# Minibinder variants against a bacterial DUF4258 domain-containing protein

The target was a bacterial DUF4258 domain-containing protein.

Target sequence: MYSAVLQRVRQKVRAGIYHLTQHAIEEMNHDDFFVEDLEHGIFSGKITERQKDLVTGEWKYVIIGNSTQKHKQIGVVLKEKHNVIIITVFWKVSK

Starting minibinder: SEEERRAEEREVMRRQHSLARDVLKEYGLEDLYTEVNRLAIRIVREVPVEEAFVRFKRELAEKVRRALAAR

In silico complex, binder last:
């Protein structure tokens, strides 16, 4: 589901055409979440849902991907525009 | 071992990301965040782990200097 969006997102990320919000940067530093983790999650994951940004009316996409760390999955919330905008990152702990 | 090597690499990446955050915020250059953090990844891959952070500090300083001069 959302395969065209994911393909475009991956193309832009591979080219470095993405922007991290200040919020995402703070989350990354707080949670030891690195740009390597972000890119791996995008290239190995799937869009699991979309959320409407209530302020802008724009769609945000949630990607869940695999991690090189055991028992953790990678979560990324992003918008796909001219650039990809990374809004939120998180570790999803799996049992 | 491979696991020990990866742990050292993640520790260097942690230091790089923390430094990048602080420096770019201090100078109002947050729009360089993606470029700088992708540089950090390349350095960890290409430079011996014991030299990677020093190399990153030097290159970050150069990027900041160039960006400020372009204002």
């Amino acid at each position: 589901m959302y395969s065209a969006v994911l393909q475009r997102v991956r193309q832009k990320v591979r080219a470095g055409i993405y922007h991290l919000t200040q919020h995402a940067i703070e989350e990354m530093n707080h949670d030891d979440f690195f740009v390597e983790d972000l890119e791996h999650g995008i290239f190995s994951g799937k869009i699991t849902e979309r959320q409407k940004d209530l302020v802008t009316g724009e769609w945000k996409y949630v990607i869940i991907g695999n991690s090189t760390q055991k028992h953790k999955q990678i979560g990324v919330v992003l918008k796909e525009k001219h650039n990809v905008i990374i809004i939120t990152v998180f570790w999803k702990v799996s049992k | 071992s491979e696991e020990e090597r990866r742990a050292e690499e993640r520790e260097v990446m942690r230091r790089q990301h923390s430094l990048a955050r602080d420096v770019l915020k201090e100078y109002g250059l947050e729009d360089l965040y993606t470029e700088v953090n992708r540089l950090a990844i390349r350095i960890v891959r290409e430079v011996p782990v014991e030299e990677a952070f020093v190399r990153f500090k030097r290159e970050l300083a150069e990027k900041v200097r160039r960006a400020l001069a372009a204002r």

All structures and binding outcomes described here were computed by a prediction model, not measured.

## Helix 2 beside target Glu36

The first mutation was Ile41Leu, on the binder's second helix, where isoleucine rested against target Val35 and Glu36. In this variant, the binder's predicted hold on the target was far stronger, and it became the incumbent, the design on which the next variants were built. Leucine kept only the contact with Glu36, so the contacts did not explain the gain. Leucine generally suits a helix better than β-branched isoleucine, which may have helped.

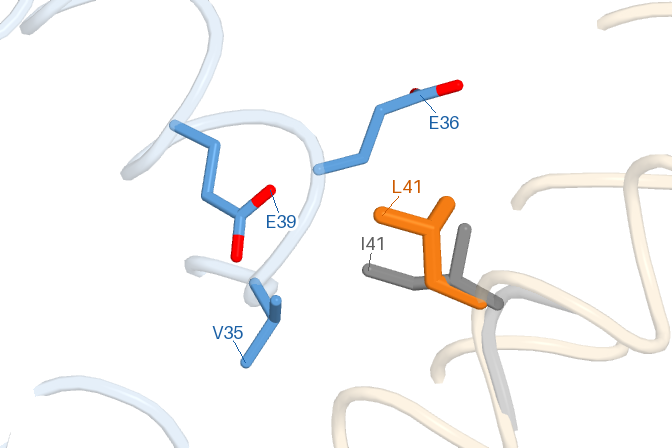
Ile41Leu beside target Val35, Glu36 and Glu39, with the old side chain gray, the new one orange and the target's residues blue. Only one of the repeated predictions is pictured each time, with dashes for its possible hydrogen bonds; a bond that most other predictions lack is treated as absent in the text.

Arg45Glu reversed a charge one turn further along, where the arginine just grazed target Glu36. Once it was made, the binder was predicted to grip far more loosely than the incumbent, and Arg45 stayed. The glutamate found no lasting partner on the target. So little contact was lost that repulsion from this acidic surface seemed the likelier cause.

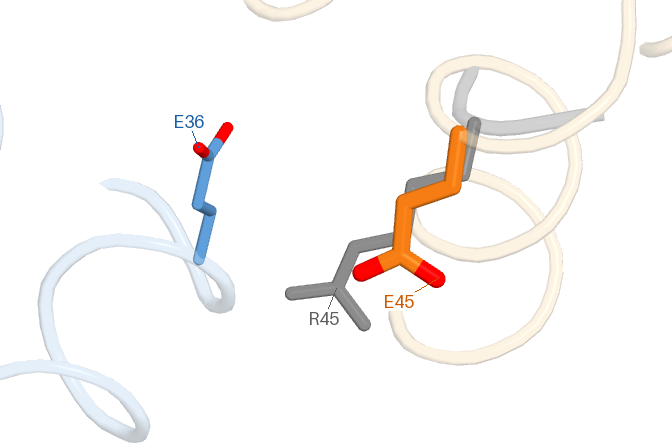
Arg45Glu shown with target Glu36.

## Helix 1 along target Glu26 and Asn29

On the binder's first helix, Arg21Leu replaced an arginine that lay against target Asn29. The predicted affinity trailed the incumbent's, and the mutation was dropped. Leucine still touched Asn29, so the cost may have come from putting a purely hydrophobic side chain against a polar patch.

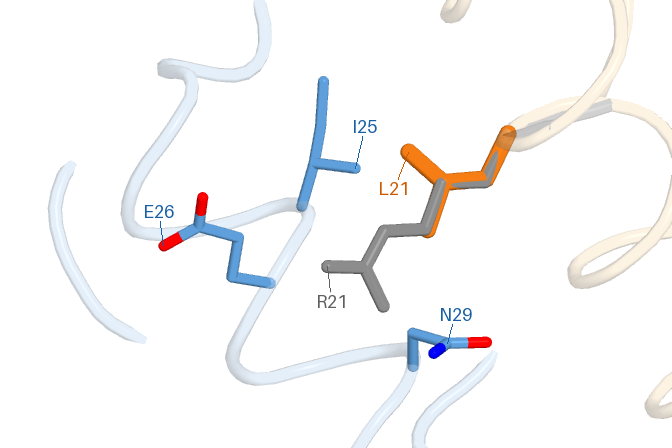
Arg21Leu with target Ile25, Glu26 and Asn29.

Lys25Arg, a turn along the same helix, changed a lysine that had no consistent contact with the target. The modelled hold was stronger, and this variant became the incumbent. Arg25 formed a salt bridge with target Glu26, and binder Arg21 now also leaned on target Ile25. Since the charge was unchanged, arginine's longer reach and broader hydrogen-bonding head probably made the difference.

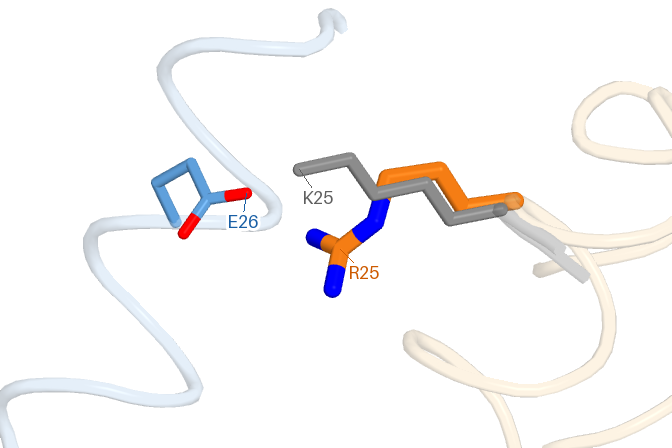
Lys25Arg shown with target Glu26.

## Helix 2 across target Tyr18 and Val35

Arg38Trp altered a well-connected residue on helix 2. Binder Arg38 hydrogen-bonded to the backbone of target Val13 and Arg14, lay against target Gly16 and Tyr18, and formed a salt bridge with target Glu39. With tryptophan there, the binder was expected to grip far more loosely than the incumbent, which was retained. The variant could not be placed reliably on the target, so its contacts were unknown. Presumably a bulky, neutral ring could not replace the arginine's polar network.

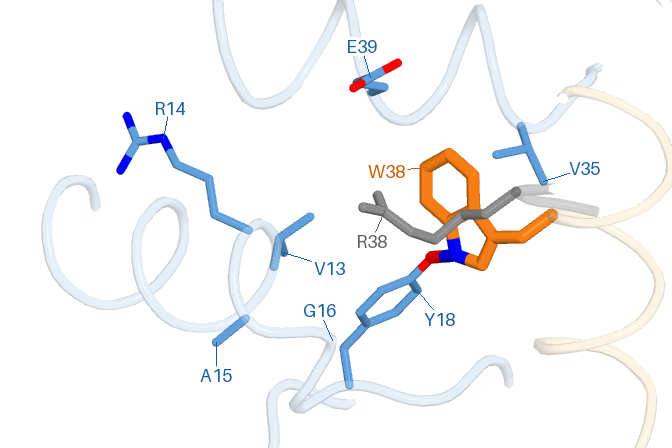
Arg38Trp with target Val13, Arg14, Gly16, Tyr18 and Glu39.

Thr34Val swapped a hydroxyl for a methyl one turn earlier, where threonine touched target Tyr18 and hydrogen-bonded to its backbone. The computed affinity fell short of the incumbent's, so threonine stayed. Valine contacted target Tyr18 and Leu20, but the hydrogen bond was gone, and binder Arg38 lost its own contact with Tyr18. The hydroxyl probably helped position the helix against the target's strand.

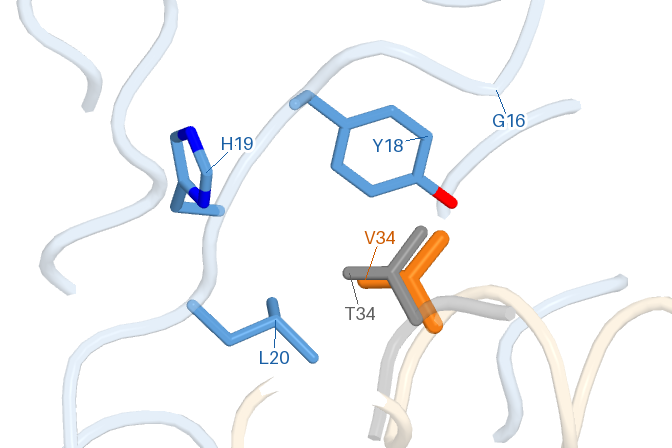
Thr34Val with target Gly16, Tyr18, His19 and Leu20.

Asn37Leu replaced a polar side chain on helix 2 that sat against target Val35. In this variant the predicted hold was stronger, and Leu37 joined Leu41 and Arg25 in the incumbent. Leucine met the same valine, while binder Tyr33 gave up a hydrogen bond to target Asn29. A hydrophobic partner likely suited the valine better than an amide did, and leucine may also have steadied the helix.

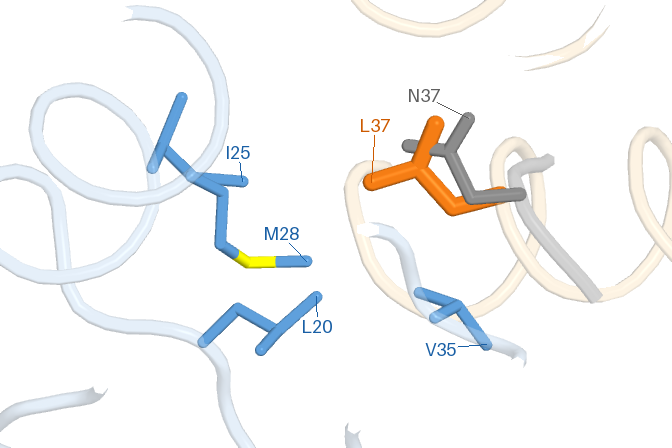
Asn37Leu with target Leu20, Ile25, Met28 and Val35.

Arg38Leu put leucine at the neighbouring position, in place of the arginine that linked the target's backbone at Val13 and Arg14 with Gly16, Tyr18 and Glu39. Once it was made, the modelled grip was looser than the incumbent's, and the mutation was set aside. Leucine reached only Tyr18. Contacts shifted elsewhere too: binder Thr34 and Leu37 picked up target Leu20, while binder Arg6 and Arg10 lost salt bridges to target Glu36. The new contacts apparently could not repay the lost polar bonds.

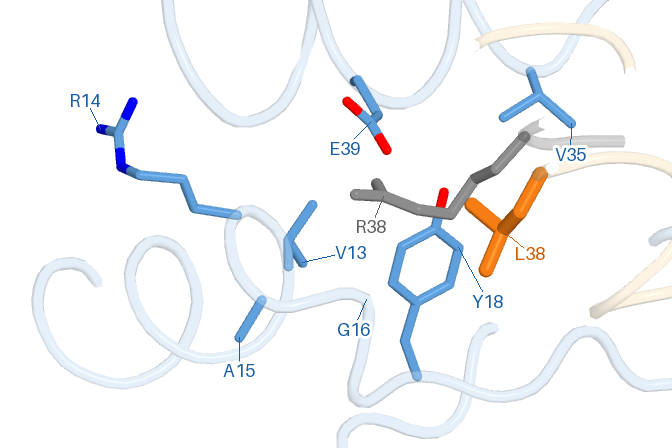
Arg38Leu with target Val13, Arg14, Gly16, Tyr18 and Glu39.

## The target helix from Gln22 to Asn29

Glu30Ala trimmed a glutamate on helix 2 that only brushed target Gln22. The predicted affinity roughly equalled the incumbent's, and the mutation was not carried forward. Alanine was just as marginal a neighbour of Gln22, suggesting that this position contributed little.

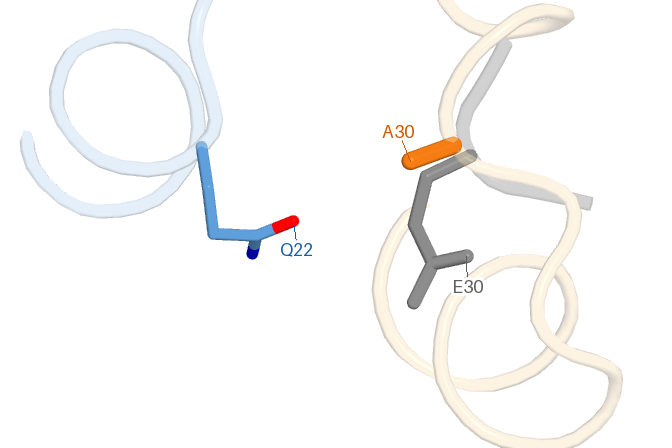
Glu30Ala shown with target Gln22.

Arg21Lys changed an arginine that by now lay against target Ile25 and Asn29 and formed a salt bridge with target Glu26. The computed hold was essentially unchanged, so the incumbent stood. Lysine kept the contacts with Ile25 and Asn29 but not the salt bridge, which may have been dispensable because binder Arg25 also paired with Glu26.

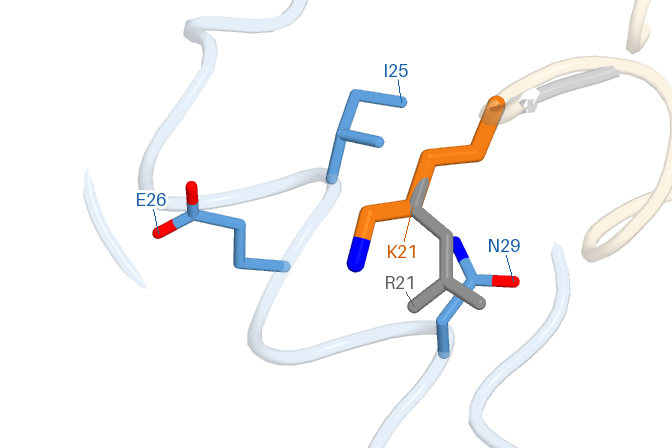
Arg21Lys with target Ile25, Glu26 and Asn29.

## The acidic stretch from target Asp32 to Glu39

Arg10Ile removed an arginine on helix 1 that hydrogen-bonded to the backbone of target Asp32, rested on Phe34 and formed salt bridges with Glu36 and Asp37. With isoleucine in place, the binder was predicted to grip about as tightly as the incumbent, which was kept. Only the Phe34 contact survived, so the contacts alone would have suggested a loss. Exposed salt bridges often yield little because water competes for the charges, and that may have applied here.

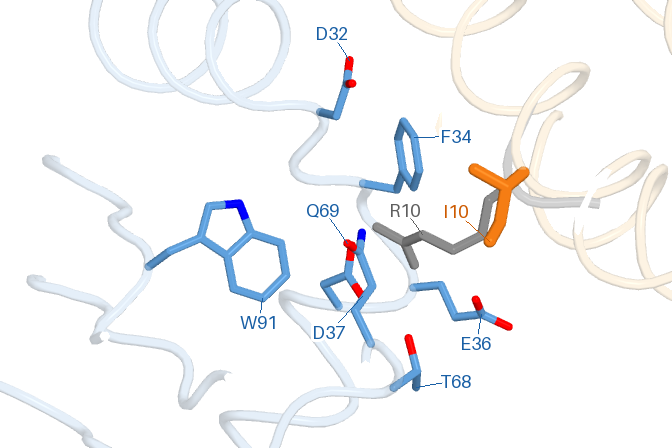
Arg10Ile with target Asp32, Phe34, Glu36 and Asp37.

Arg38His put a short ring where arginine paired with target Glu39, bonded to the backbone of target Val13 and Arg14, and touched Gly16 and Tyr18. The expected affinity trailed the incumbent's by a wide margin, and arginine stayed. Histidine still met Gly16 and Tyr18 and added a hydrogen bond to the tyrosine, but the backbone bonds and salt bridge disappeared. Binder Arg10 also lost its bridge to target Glu36, and binder Tyr33 left target Leu20. Histidine, mostly uncharged, was probably too short and rigid to span the site.

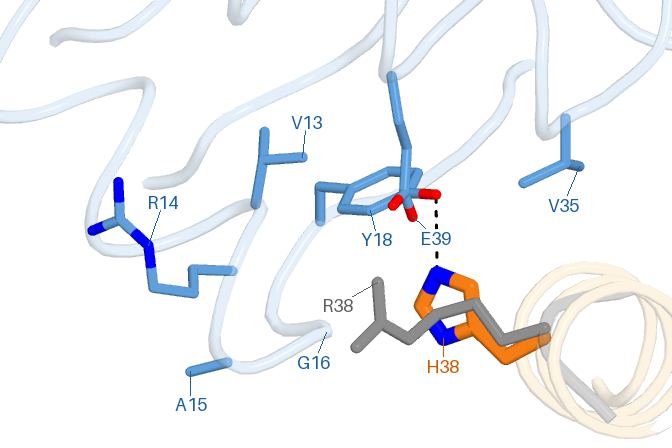
Arg38His with target Val13, Arg14, Gly16, Tyr18 and Glu39.

## Helix 1 over target Asn29 and Phe34

Arg21Thr shortened the side chain that contacted target Ile25 and Asn29 and paired with Glu26. In this variant the predicted hold was about the same, and the incumbent remained. Threonine hydrogen-bonded to Asn29, while the backbone of binder Ser18 lost its bond to that residue and binder Tyr33 parted from target Leu20. With lysine and threonine tolerated and leucine penalized, polarity seemed to matter more than charge, although leucine had been tested on an earlier incumbent without Arg25.

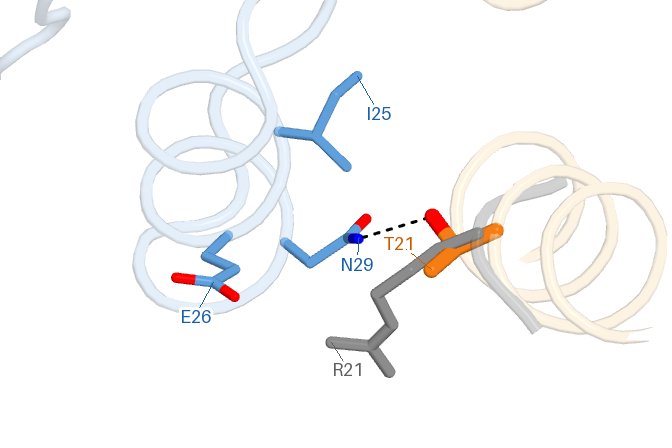
Arg21Thr with target Ile25, Glu26 and Asn29.

His17Phe changed a histidine that lay on target Phe34 and hydrogen-bonded to the backbone of target Val35. Once it was made, the modelled grip was about as tight as the incumbent's, and it was not adopted. Phenylalanine spread across target Ile25, Met28, Asn29 and Phe34 but could not make the hydrogen bond. Binder Leu41 gained target Val35, whereas binder Ser18 and Tyr33 lost their contacts with target Asn29 and Leu20, respectively. The gains and losses may simply have cancelled.

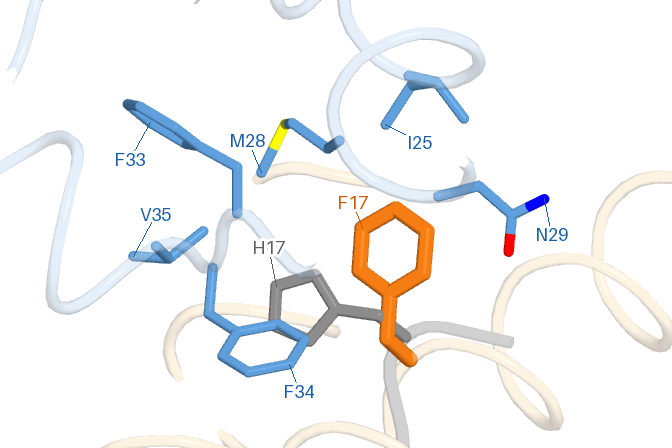
His17Phe with target Ile25, Met28, Asn29, Phe34 and Val35.

Arg14Tyr replaced the binder's own Arg14, which sat against target Asp32 and Phe34. The computed affinity fell far below the incumbent's, and the mutation was discarded. Tyrosine touched the same residues, so the local contacts did not explain the drop. Along helix 1, however, Arg6 lost target Glu36, Ser18 lost target Asn29 and Arg21 lost target Ile25. The ring may have unseated the helix. Removing a positive charge beside Asp32, the arginine's salt-bridge partner in the starting design, may also have hurt.

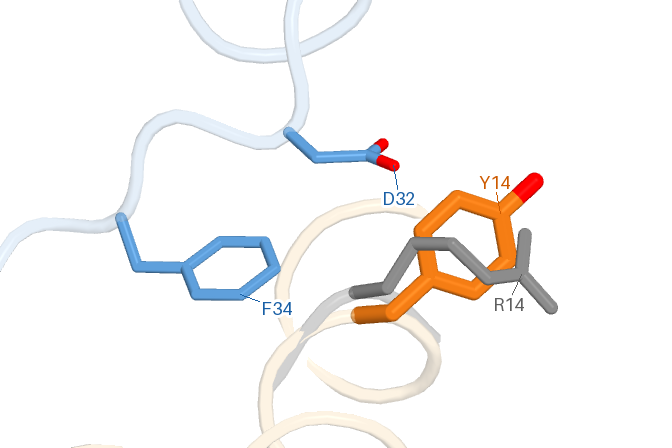
Binder mutation Arg14Tyr with target Asp32 and Phe34.

## The site between target Val13 and Glu39

Arg38Met offered a flexible, neutral chain in place of the arginine that engaged the backbone of target Val13 and Arg14, along with Gly16, Tyr18 and Glu39. The predicted hold was weaker, and the incumbent stood. Methionine preserved the packing against Gly16 and Tyr18 but none of the polar bonds. As with leucine, binder Thr34 gained target Leu20 while binder Arg6 and Arg10 lost their bridges to target Glu36. Imitating the arginine's aliphatic stem was apparently not enough.

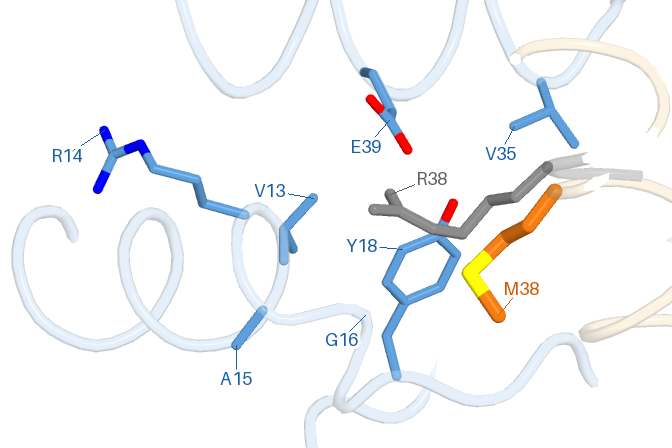
Arg38Met with target Val13, Arg14, Gly16, Tyr18 and Glu39.

Arg38Trp was then made on the incumbent carrying Leu37, in which the arginine had the same backbone bonds, packing and salt bridge as before. The binder was again predicted to grip far more loosely, and Arg38 stayed. This time tryptophan could be placed, hydrogen-bonding to target Tyr18 and lying against both that residue and target Glu39. Binder Arg45 took up a salt bridge to Glu39 without rescuing the variant. Both rings tried at position 38 fared worse than the aliphatic chains, perhaps because rigidity added a poor fit to the loss of arginine's bonds.

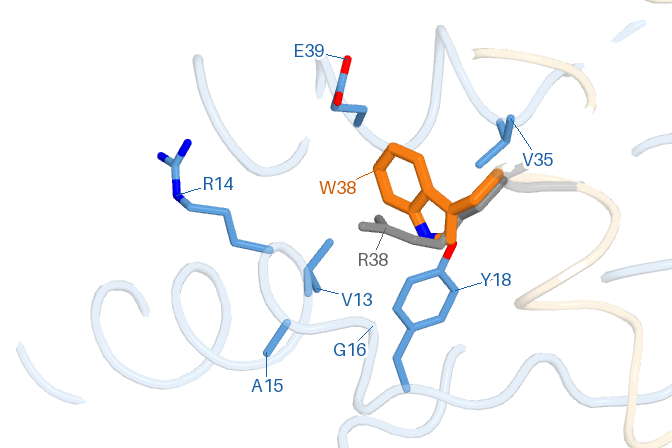
Arg38Trp with target Val13, Arg14, Tyr18, Val35 and Glu39.

## Helix 1 near target Phe34 and Glu36

His17Asn put a small amide where histidine touched target Phe34 and bonded to the backbone of target Val35. The modelled affinity about matched the incumbent's, so histidine was kept. Asparagine still met Phe34 and hydrogen-bonded to the backbone of target Phe33 instead. All the residues tried here touched Phe34, which may have mattered more than any particular hydrogen bond.

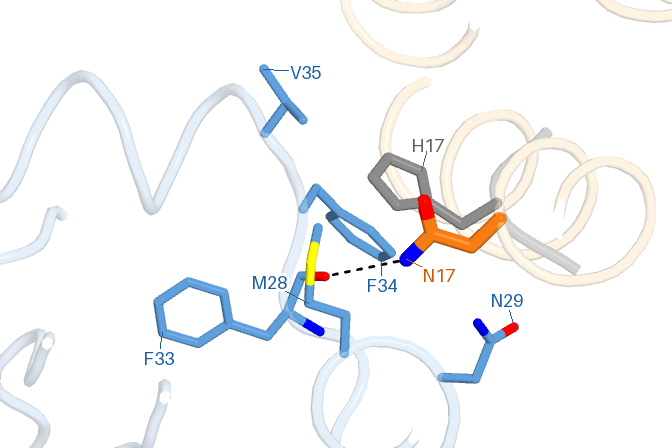
His17Asn with target Phe33, Phe34 and Val35.

Arg6Tyr, near the start of helix 1, replaced an arginine that formed a salt bridge with target Glu36. In this variant the expected hold was essentially unchanged, and the mutation was not taken up. Tyrosine hydrogen-bonded to target Thr68, and binder Leu41 gained a contact with target Val35. One peripheral interaction had probably been traded for others of similar worth.

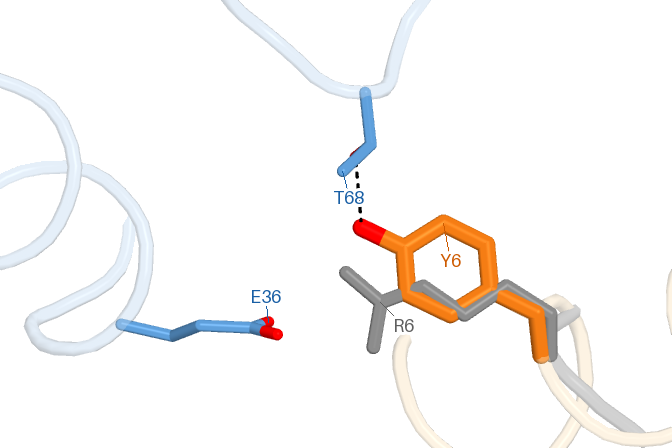
Arg6Tyr with target Glu36 and Thr68.

## The whole interface

The best design carried Lys25Arg, Asn37Leu and Ile41Leu. It was predicted to bind far better than the starting design, and its interface was modelled with confidence.

Final minibinder: SEEERRAEEREVMRRQHSLARDVLREYGLEDLYTEVLRLALRIVREVPVEEAFVRFKRELAEKVRRALAAR

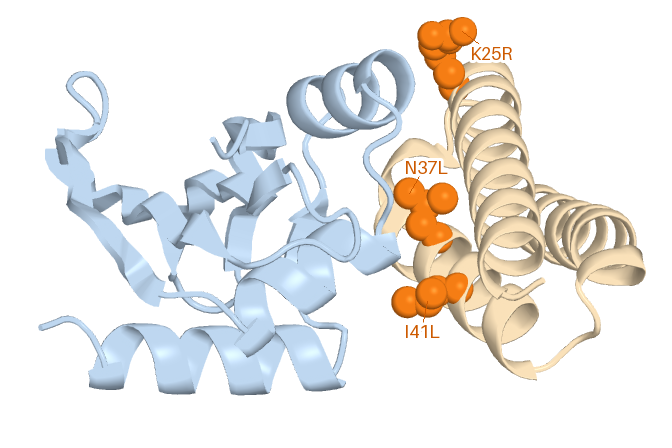
The final complex, with the target pale blue, the binder pale orange and the side chains that differ from the start as orange spheres.

On helix 2, the predictions favored arginine at position 38, where it could bond to the target's backbone, lie against target Tyr18 and pair with target Glu39. Every replacement tried fared worse, the rings most of all. They also favored threonine over valine at 34, probably for its hydrogen bond to the target's strand, and leucines at 37 and 41, facing target Val35 and Glu36. Binder Tyr33 rested on target Leu20 and Ile25 but was never varied.

On helix 1, they favored arginine over tyrosine at 14, beside target Asp32 and Phe34, and arginine over lysine at 25, within reach of target Glu26. Position 21 appeared to need a polar side chain, though not necessarily a charged one. Binder Met13 contacted target Phe34 and Glu36 but went untested, while binder positions 6, 10 and 17, like 30 on helix 2, tolerated the individual mutations tried.

Overall, the predictions favored a binder that met this acidic face with well-placed arginines around a small hydrophobic centre. The things to avoid were a negative charge at binder position 45, an aromatic ring at 14 or 38, and a purely hydrophobic side chain at 21, 34 or 38.